Biochemist: The target is a nucleotidyltransferase domain-containing protein from Cyanophyceae, possibly just one domain of it: MLKNIKLPMVEIAQFCQRWNLTEFALFGSVLRDDFCSDSSDIDVMIQFHPDAYAAFKGLDYFGALDQMEAELKSLFARDVDIIVRSSIEKSPNYLRRREILSTAKVIYDSSGSSRSV

The starting binder is a nanobody: EVQLVESGGGLVRAGGSLRLSCAASLRILTDKKAVMGWFRQDPGKEREFVAAIRLRGYNTSYPDSVKGRFTISKDNARNAVYLQMNNLKPEDTAVYYCAVGRRLGSDTSRVDYWGQGTQVTVSS

The predicted pose of the binder on its target:
Amino acid sequence: MLKNIKLPMVEIAQFCQRWNLTEFALFGSVLRDDFCSDSSDIDVMIQFHPDAYAAFKGLDYFGALDQMEAELKSLFARDVDIIVRSSIEKSPNYLRRREILSTAKVIYDSSGSSRSV
Amino acid sequence: EVQLVESGGGLVRAGGSLRLSCAASLRILTDKKAVMGWFRQDPGKEREFVAAIRLRGYNTSYPDSVKGRFTISKDNARNAVYLQMNNLKPEDTAVYYCAVGRRLGSDTSRVDYWGQGTQVTVSS
């Protein structure tokens, strides 16, 4: 599917279910020719289900992101940087916001669902 | 070791805007997991969480009391974070403290470093 990495789709879906995510998308260099297979990080955009986000409210939000990045690092065998869709949508940096949102490739989407296979 | 220098406080009329700045040492910017943010404090009360941003990325967190009015942003080239405060109310009057840690939220025990504070006063 992607020329730069082989996607472990079953493991990604299990990850999304465990963390109650409604979306998992790739963006950045992993989608482009300047990706360095031995050194580049993978950029991931996620969205939490509203109930999952409420459960993390105020106690462990950034800690949850740290743990998610550690799990994805094990899965992809390289560093993974997560952004949350709602955070980038609120960013005042409109050029960066537009770039990410227009180029991201959704690979898991529980809201419209069965296409994850 | 880490030094946080706040600026941009002052006196403003209700409905107005201010932009706070906090410059940090280079050591903070090398920590992939660092979160910077703002707290505020009325005399005699505990510090209240206002906003935080992860420095590597765009992830932000706000309490409901400031959502839609306050925006945190960063400028890695200047080793700085900013708090844009719009539609200010007299209730926003407080000393605003810059803070750094790996987790910032209502639990201030997770703050590793505090700034000295900058006064924001909102008059009716």

How does it sit?

Structural biologist: All structures and binding effects here are computed, not measured. Numbering runs sequentially along each chain, without an antibody scheme.

The binder's Val35, Ala52 and Ser61 gather around the target's helical Phe62. In CDR2, Tyr58 rests on the target's Ile88 and Arg96, while Asn59 hydrogen-bonds to the backbone of its Ile82 and Val84. The binder's Lys32 pairs with the target's Asp79 and Asp81, and its Lys33 and Arg54 with Asp66 and Glu69. This design is our first reference, meaning the best so far.

Biochemist: I need a binder at least as good as the reference. Does aspartate in place of Asn59 clear that bar?

Structural biologist: No, it is predicted to fall short. Asn59 lies against the target's Leu65 and Ile83 while bonding to its backbone; with aspartate, no reliable pose emerges. Aspartate cannot donate hydrogen bonds as the amide does, and its charge is probably costly beside hydrophobic residues.

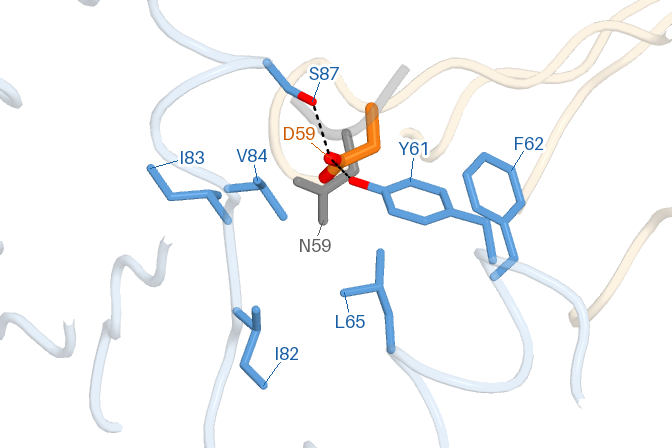
Aspartate in place of Asn59 near the target's Leu65, Ile82, Ile83 and Val84, with the old side chain gray, the new one orange and target residues blue. Throughout, dashed lines are the polar contacts of just the one model drawn; the text counts only contacts that most of the models share.

Biochemist: Is phenylalanine in place of Tyr58 enhancing, neutral or detrimental?

Structural biologist: Neutral, by prediction. The ring keeps the target's Ile88 and Arg96 and adds Ser91, while the binder's Thr60 gains hydrogen bonds to the target's Tyr61 and Ser87. The hydroxyl seems dispensable in this pose. The reference stays.

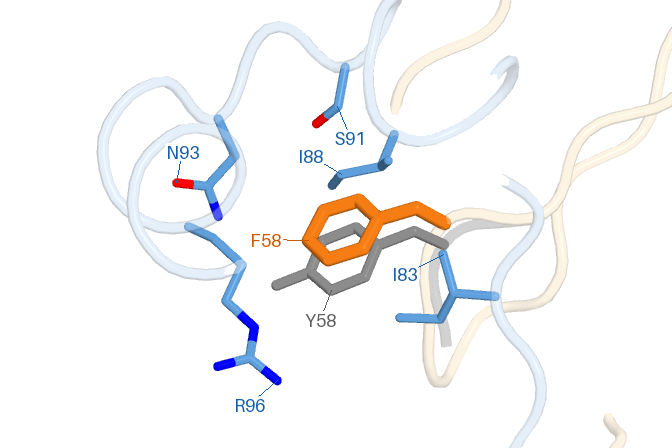
Phenylalanine in place of Tyr58, with the target's Ile88, Ser91, Asn93 and Arg96.

Biochemist: If built, would a variant with threonine in place of Ser61, in CDR2, beat the reference?

Structural biologist: Most likely yes, and it becomes the reference. Serine touches the target's Phe62; threonine reaches Tyr61 as well. The binder's Arg54 loses its salt bridge to Glu69 but settles against Phe62, and Asn59 adds packing on the target's Val84. The extra methyl plausibly fills space beside the aromatic rings while preserving the hydroxyl.

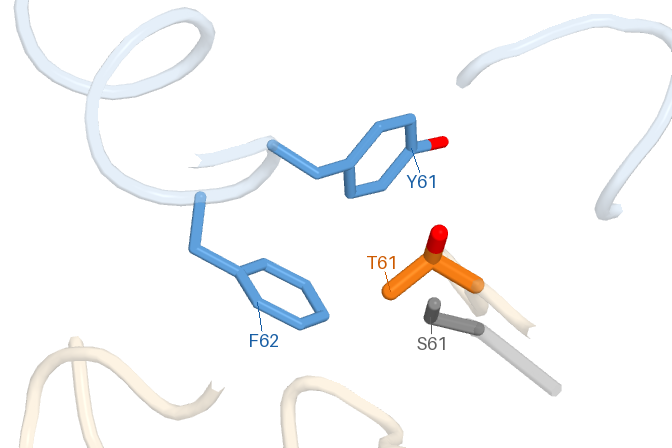
Threonine in place of Ser61, with the target's Tyr61 and Phe62.

Biochemist: With glycine in place of Arg54 and asparagine in place of Thr61, should binding hold, rise or fall?

Structural biologist: It is expected to fall sharply, and the model cannot place the binder with confidence. Glycine removes the side chain that covers the target's Phe62 and pairs with Asp66, while asparagine brings a polar amide to the aromatic patch. Either could hurt, and this variant cannot separate them.

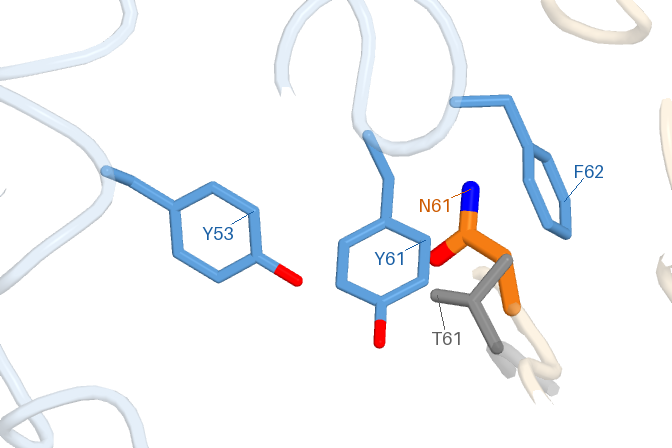
Asparagine in place of Thr61, with the target's Tyr53, Tyr61 and Phe62.

Biochemist: If we put arginine in place of Lys32, in CDR1, do we lose affinity?

Structural biologist: No, predicted affinity is kept. Both side chains form a salt bridge with Asp81 on a target strand, so either positive group seems to serve. The reference retains lysine.

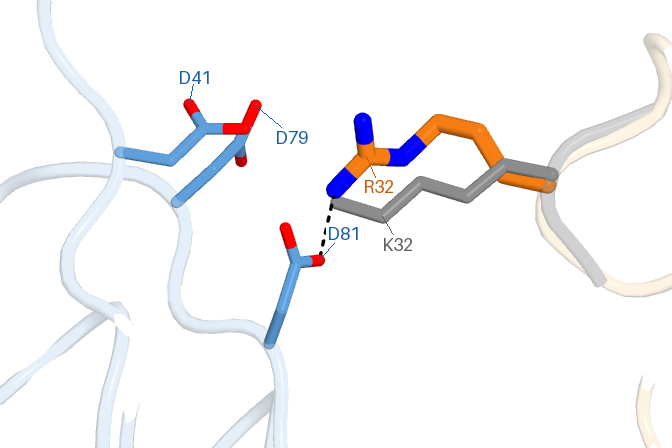
Arginine in place of Lys32, with the target's Asp41, Asp79 and Asp81.

Biochemist: Does glutamate in place of Lys32 at least match the reference?

Structural biologist: No, the prediction falls far short, with no dependable pose. The lysine's partner, Asp81, lies near the target's Asp41 and Asp79, so glutamate probably turns attraction into repulsion. Together with the arginine result, this suggests that charge is what matters here.

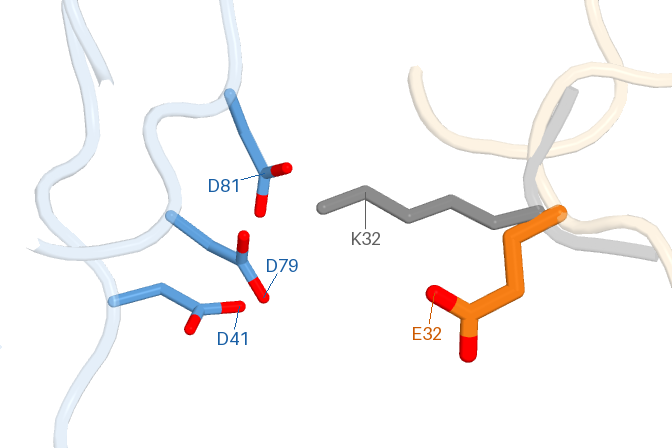
Glutamate in place of Lys32, with the target's Asp41, Asp79 and Asp81.

Biochemist: How would you classify arginine in place of Lys33 together with phenylalanine in place of Leu104?

Structural biologist: Strongly detrimental in the model, which finds no convincing placement. In the reference, Lys33 leans on the target's Asp66, and Leu104 in CDR3 only grazes Phe62. Both replacements are bulkier, so crowding is possible, but neither can be blamed individually.

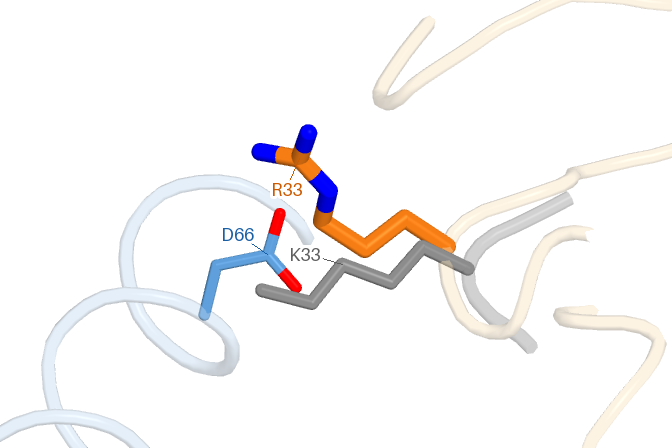
Arginine in place of Lys33, with the target's Asp66.

Biochemist: Would aspartate in place of Asn59 beat the reference now that Thr61 is present?

Structural biologist: Probably not; it is predicted to be far weaker, again without a trustworthy pose. Here Asn59 nestles against the target's Leu65, Ile83 and Val84 and bonds to the backbone of Ile82 and Val84. Both backgrounds suggest this sheltered site accepts a neutral amide more readily than a negative charge.

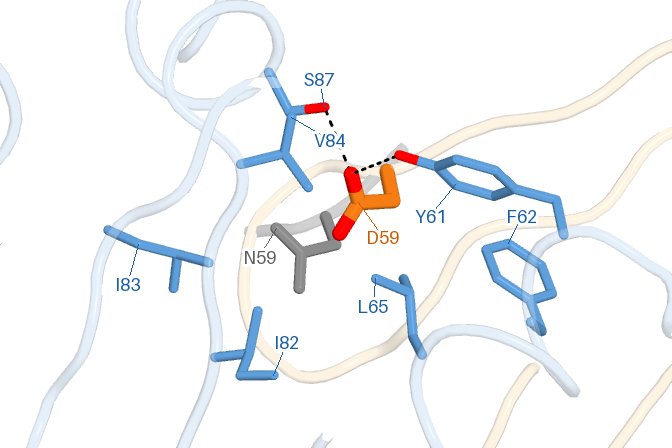
Aspartate in place of Asn59, with the target's Leu65, Ile82, Ile83 and Val84.

Biochemist: What is expected of phenylalanine in place of Gly101 plus glycine in place of Asp107, both in CDR3?

Structural biologist: A likely gain in binding, and both mutations enter the reference. Neither original residue has a lasting target contact. Phe101 only brushes the target's Leu59, and Gly107 stays clear, but the pose shifts. The binder's framework Phe49 now meets the target's Gly58 and Leu59, and Arg54 reaches Leu65, while Asn59 gives up packing on Ile83 and Val84.

Added hydrophobic surface may help, as may removing an acid near an acidic target, but neither mutation is tested alone.

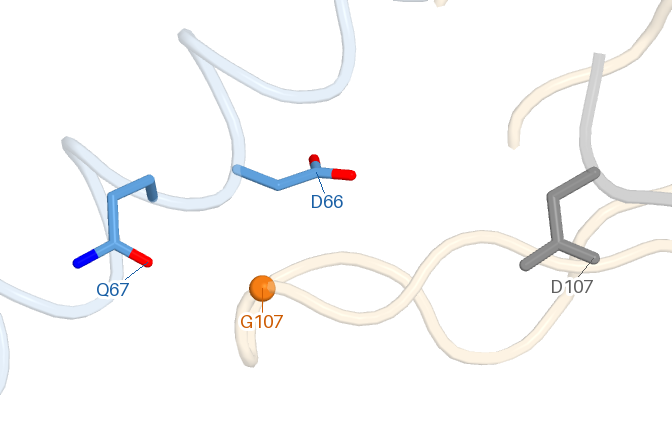
Glycine in place of Asp107, with the old binder laid onto the new pose and the target's Asp66 and Gln67.

Biochemist: In this pose, do we lose affinity with phenylalanine in place of Tyr58?

Structural biologist: Yes, predicted affinity falls. Tyr58 now hydrogen-bonds to Asn93 in a target loop. Phenylalanine still contacts Ile88, Ser91 and Arg96 but loses Asn93, and the binder's Asn59 and Thr61 shed some packing too. The hydroxyl apparently matters once it has a partner, so a neutral result need not survive a change of pose.

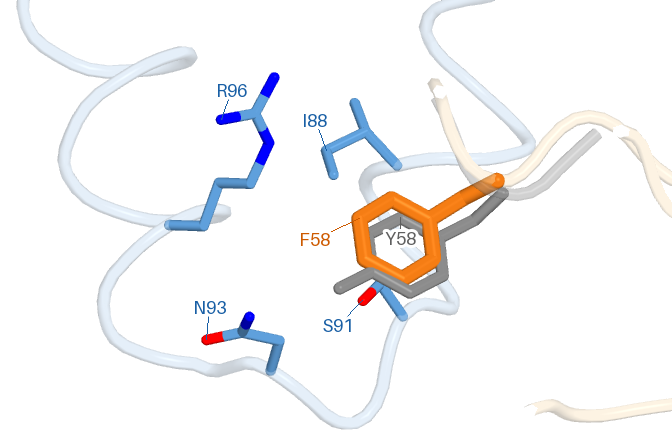
Phenylalanine in place of Tyr58, with the target's Ile88, Ser91, Asn93 and Arg96.

Biochemist: Is glutamate in place of Thr60, in CDR2, at least as good as the reference?

Structural biologist: No, it is computed to be weaker. Threonine merely skims the target's Tyr61 and Phe62, whereas glutamate touches and hydrogen-bonds to Ser87. However, the binder's Thr61 loses its bond to the target's Gly58 backbone and its contact with Leu59, and Asn59 leaves Phe62. The new bond seems not to repay what its neighbours lose.

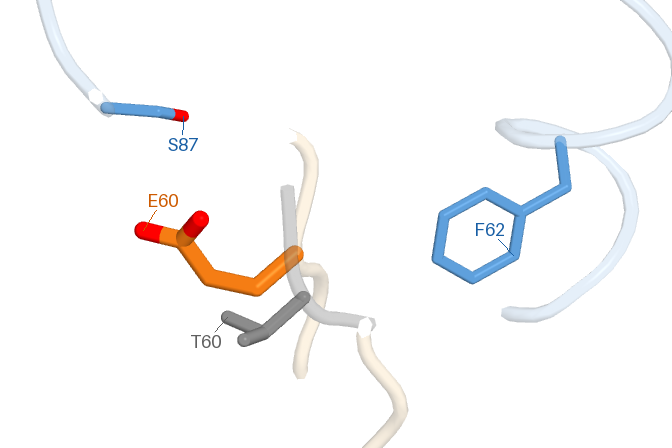
Glutamate in place of Thr60, with the target's Phe62 and Ser87.

Biochemist: Is valine in place of Thr108, in CDR3, enhancing, neutral or detrimental?

Structural biologist: Enhancing, in the prediction, so it joins the reference. Threonine has no persistent target contact, and valine only lightly touches the target's Phe62 and Asp66. The clearer change is at the binder's Arg103, which now lies against Asp66 and forms a salt bridge with Glu69. Valine may act indirectly, settling the loop so that arginine reaches the acidic helix.

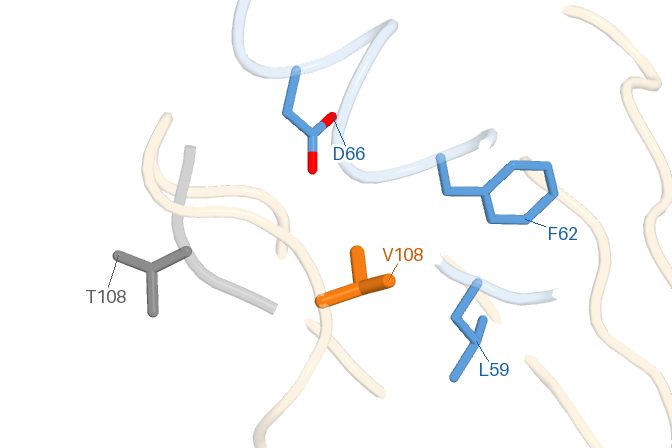
Valine in place of Thr108, with the old binder laid onto the new pose and the target's Leu59, Phe62 and Asp66.

Biochemist: Would arginine in place of Gly105, in the same loop, outdo the reference?

Structural biologist: Probably not; it is predicted to bind less well. Glycine just reaches the target's Asp66 and Ala70, but arginine finds no stable partner. The binder's Lys32 also loses a salt bridge with Asp41, and Asn59 loses Phe62. Perhaps the loop needs glycine's flexibility, though the contacts don't settle it.

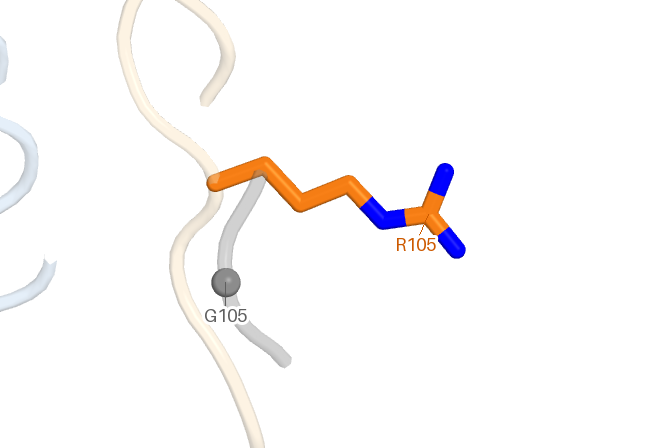
Arginine in place of Gly105, with the old binder laid onto the new pose and no target residue close enough to draw.

Biochemist: Should valine in place of Thr61 keep, gain or lose binding?

Structural biologist: It is likely to lose a great deal. Valine has nearly threonine's shape and still touches the target's Gly58 and Phe62, but it cannot hydrogen-bond to the Gly58 backbone, and it loses Leu59. The binder's Arg103 also leaves Asp66 and Glu69, and Tyr58 leaves Ile88, despite new packing by Leu104 and Ser109. Given the serine result, I infer that this site favors hydroxyl and methyl together.

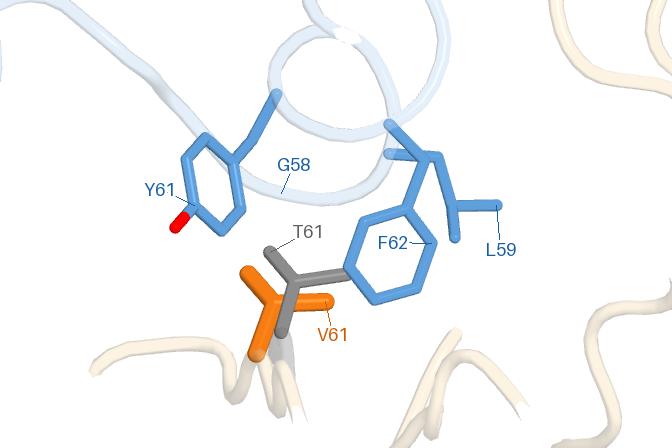
Valine in place of Thr61, with the target's Gly58, Leu59, Tyr61 and Phe62.

Biochemist: Does lysine in place of Gly57, in CDR2, cost us affinity?

Structural biologist: Yes, modelled affinity drops. Glycine sits in faint contact with the target's Ile83, Ser87 and Ile88. Lysine gains a salt bridge with Asp81, and the binder's Leu104 picks up Phe62, but Tyr58 loses Ile88 and Arg103 loses Asp66 and Glu69. Accommodating a long side chain here probably disturbs more valuable contacts.

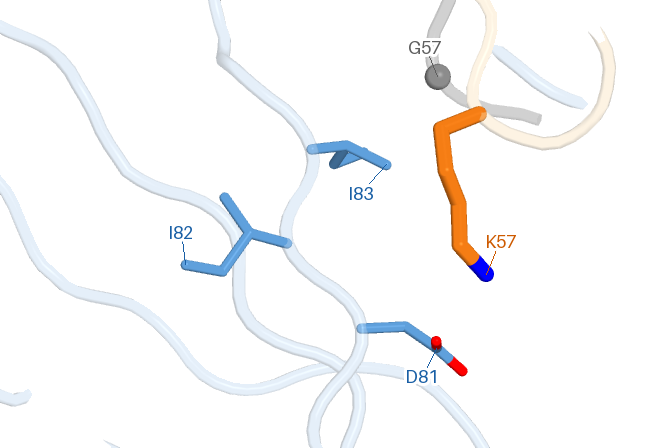
Lysine in place of Gly57, with the target's Asp81, Ile82 and Ile83.

Biochemist: Does isoleucine in place of Arg54 clear the bar set by the reference?

Structural biologist: No, it is predicted to fall below it. Arginine lies across the target's Phe62 and Leu65 and pairs with Glu69; isoleucine keeps only Phe62. The pose shifts, and although the binder's Lys33 gains a salt bridge with Asp66, Arg103 trades Asp66 and Glu69 for Phe62. Arginine seems to suit this helix by combining a long nonpolar stem with a charged tip.

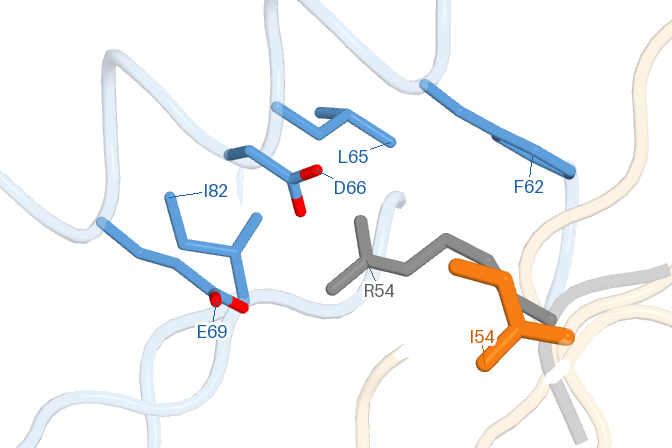
Isoleucine in place of Arg54, with the target's Phe62, Leu65, Asp66 and Glu69.

Biochemist: Which design comes out best overall?

Structural biologist: The one carrying Thr61, Phe101, Gly107 and Val108: EVQLVESGGGLVRAGGSLRLSCAASLRILTDKKAVMGWFRQDPGKEREFVAAIRLRGYNTTYPDSVKGRFTISKDNARNAVYLQMNNLKPEDTAVYYCAVFRRLGSGVSRVDYWGQGTQVTVSS

It is predicted to bind far better than the start, though confidence in its interface is only moderate.

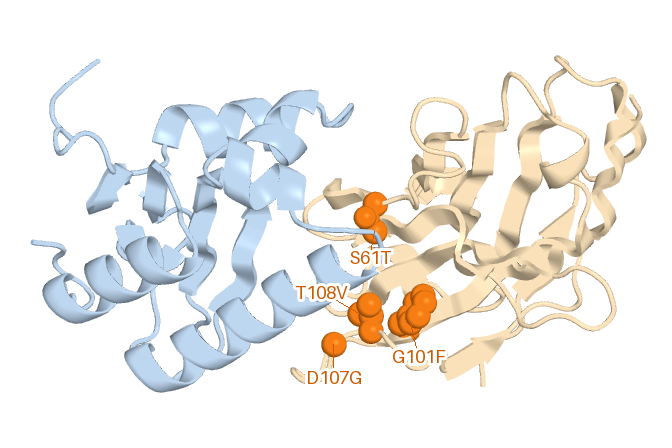
The whole final complex, with the target pale blue, the binder pale orange and side chains that differ from the start as orange spheres.

Biochemist: So what does this target want from a binder?

Structural biologist: The predictions favor snug packing around the target's Leu59, Phe62 and Leu65, supplied by the binder's Val35, Phe49, Ala52, Arg54, Asn59, Thr61 and Phe101. Within CDR2, they favor threonine at 61 to bond with the target's Gly58 backbone, a neutral amide at 59, and tyrosine at 58 to reach the target's Asn93.

Around that core, they favor positive charges that meet acids: lysine or arginine at binder position 32 for the target's Asp81, and arginines at 54 and 103 for its Asp66 and Glu69 patch. The binder's Arg56 and Asp64 also pair with the target's Asp43 and Lys57, though neither is tested. In CDR3, they favor valine at 108, and Phe101 with Gly107 as a pair.

They argue against acids at binder positions 32, 59 and 60, long basic side chains in place of Gly57 or Gly105, and losing the hydroxyls at 58 and 61 in the final pose. A new contact appears worthwhile only if it does not cost better ones.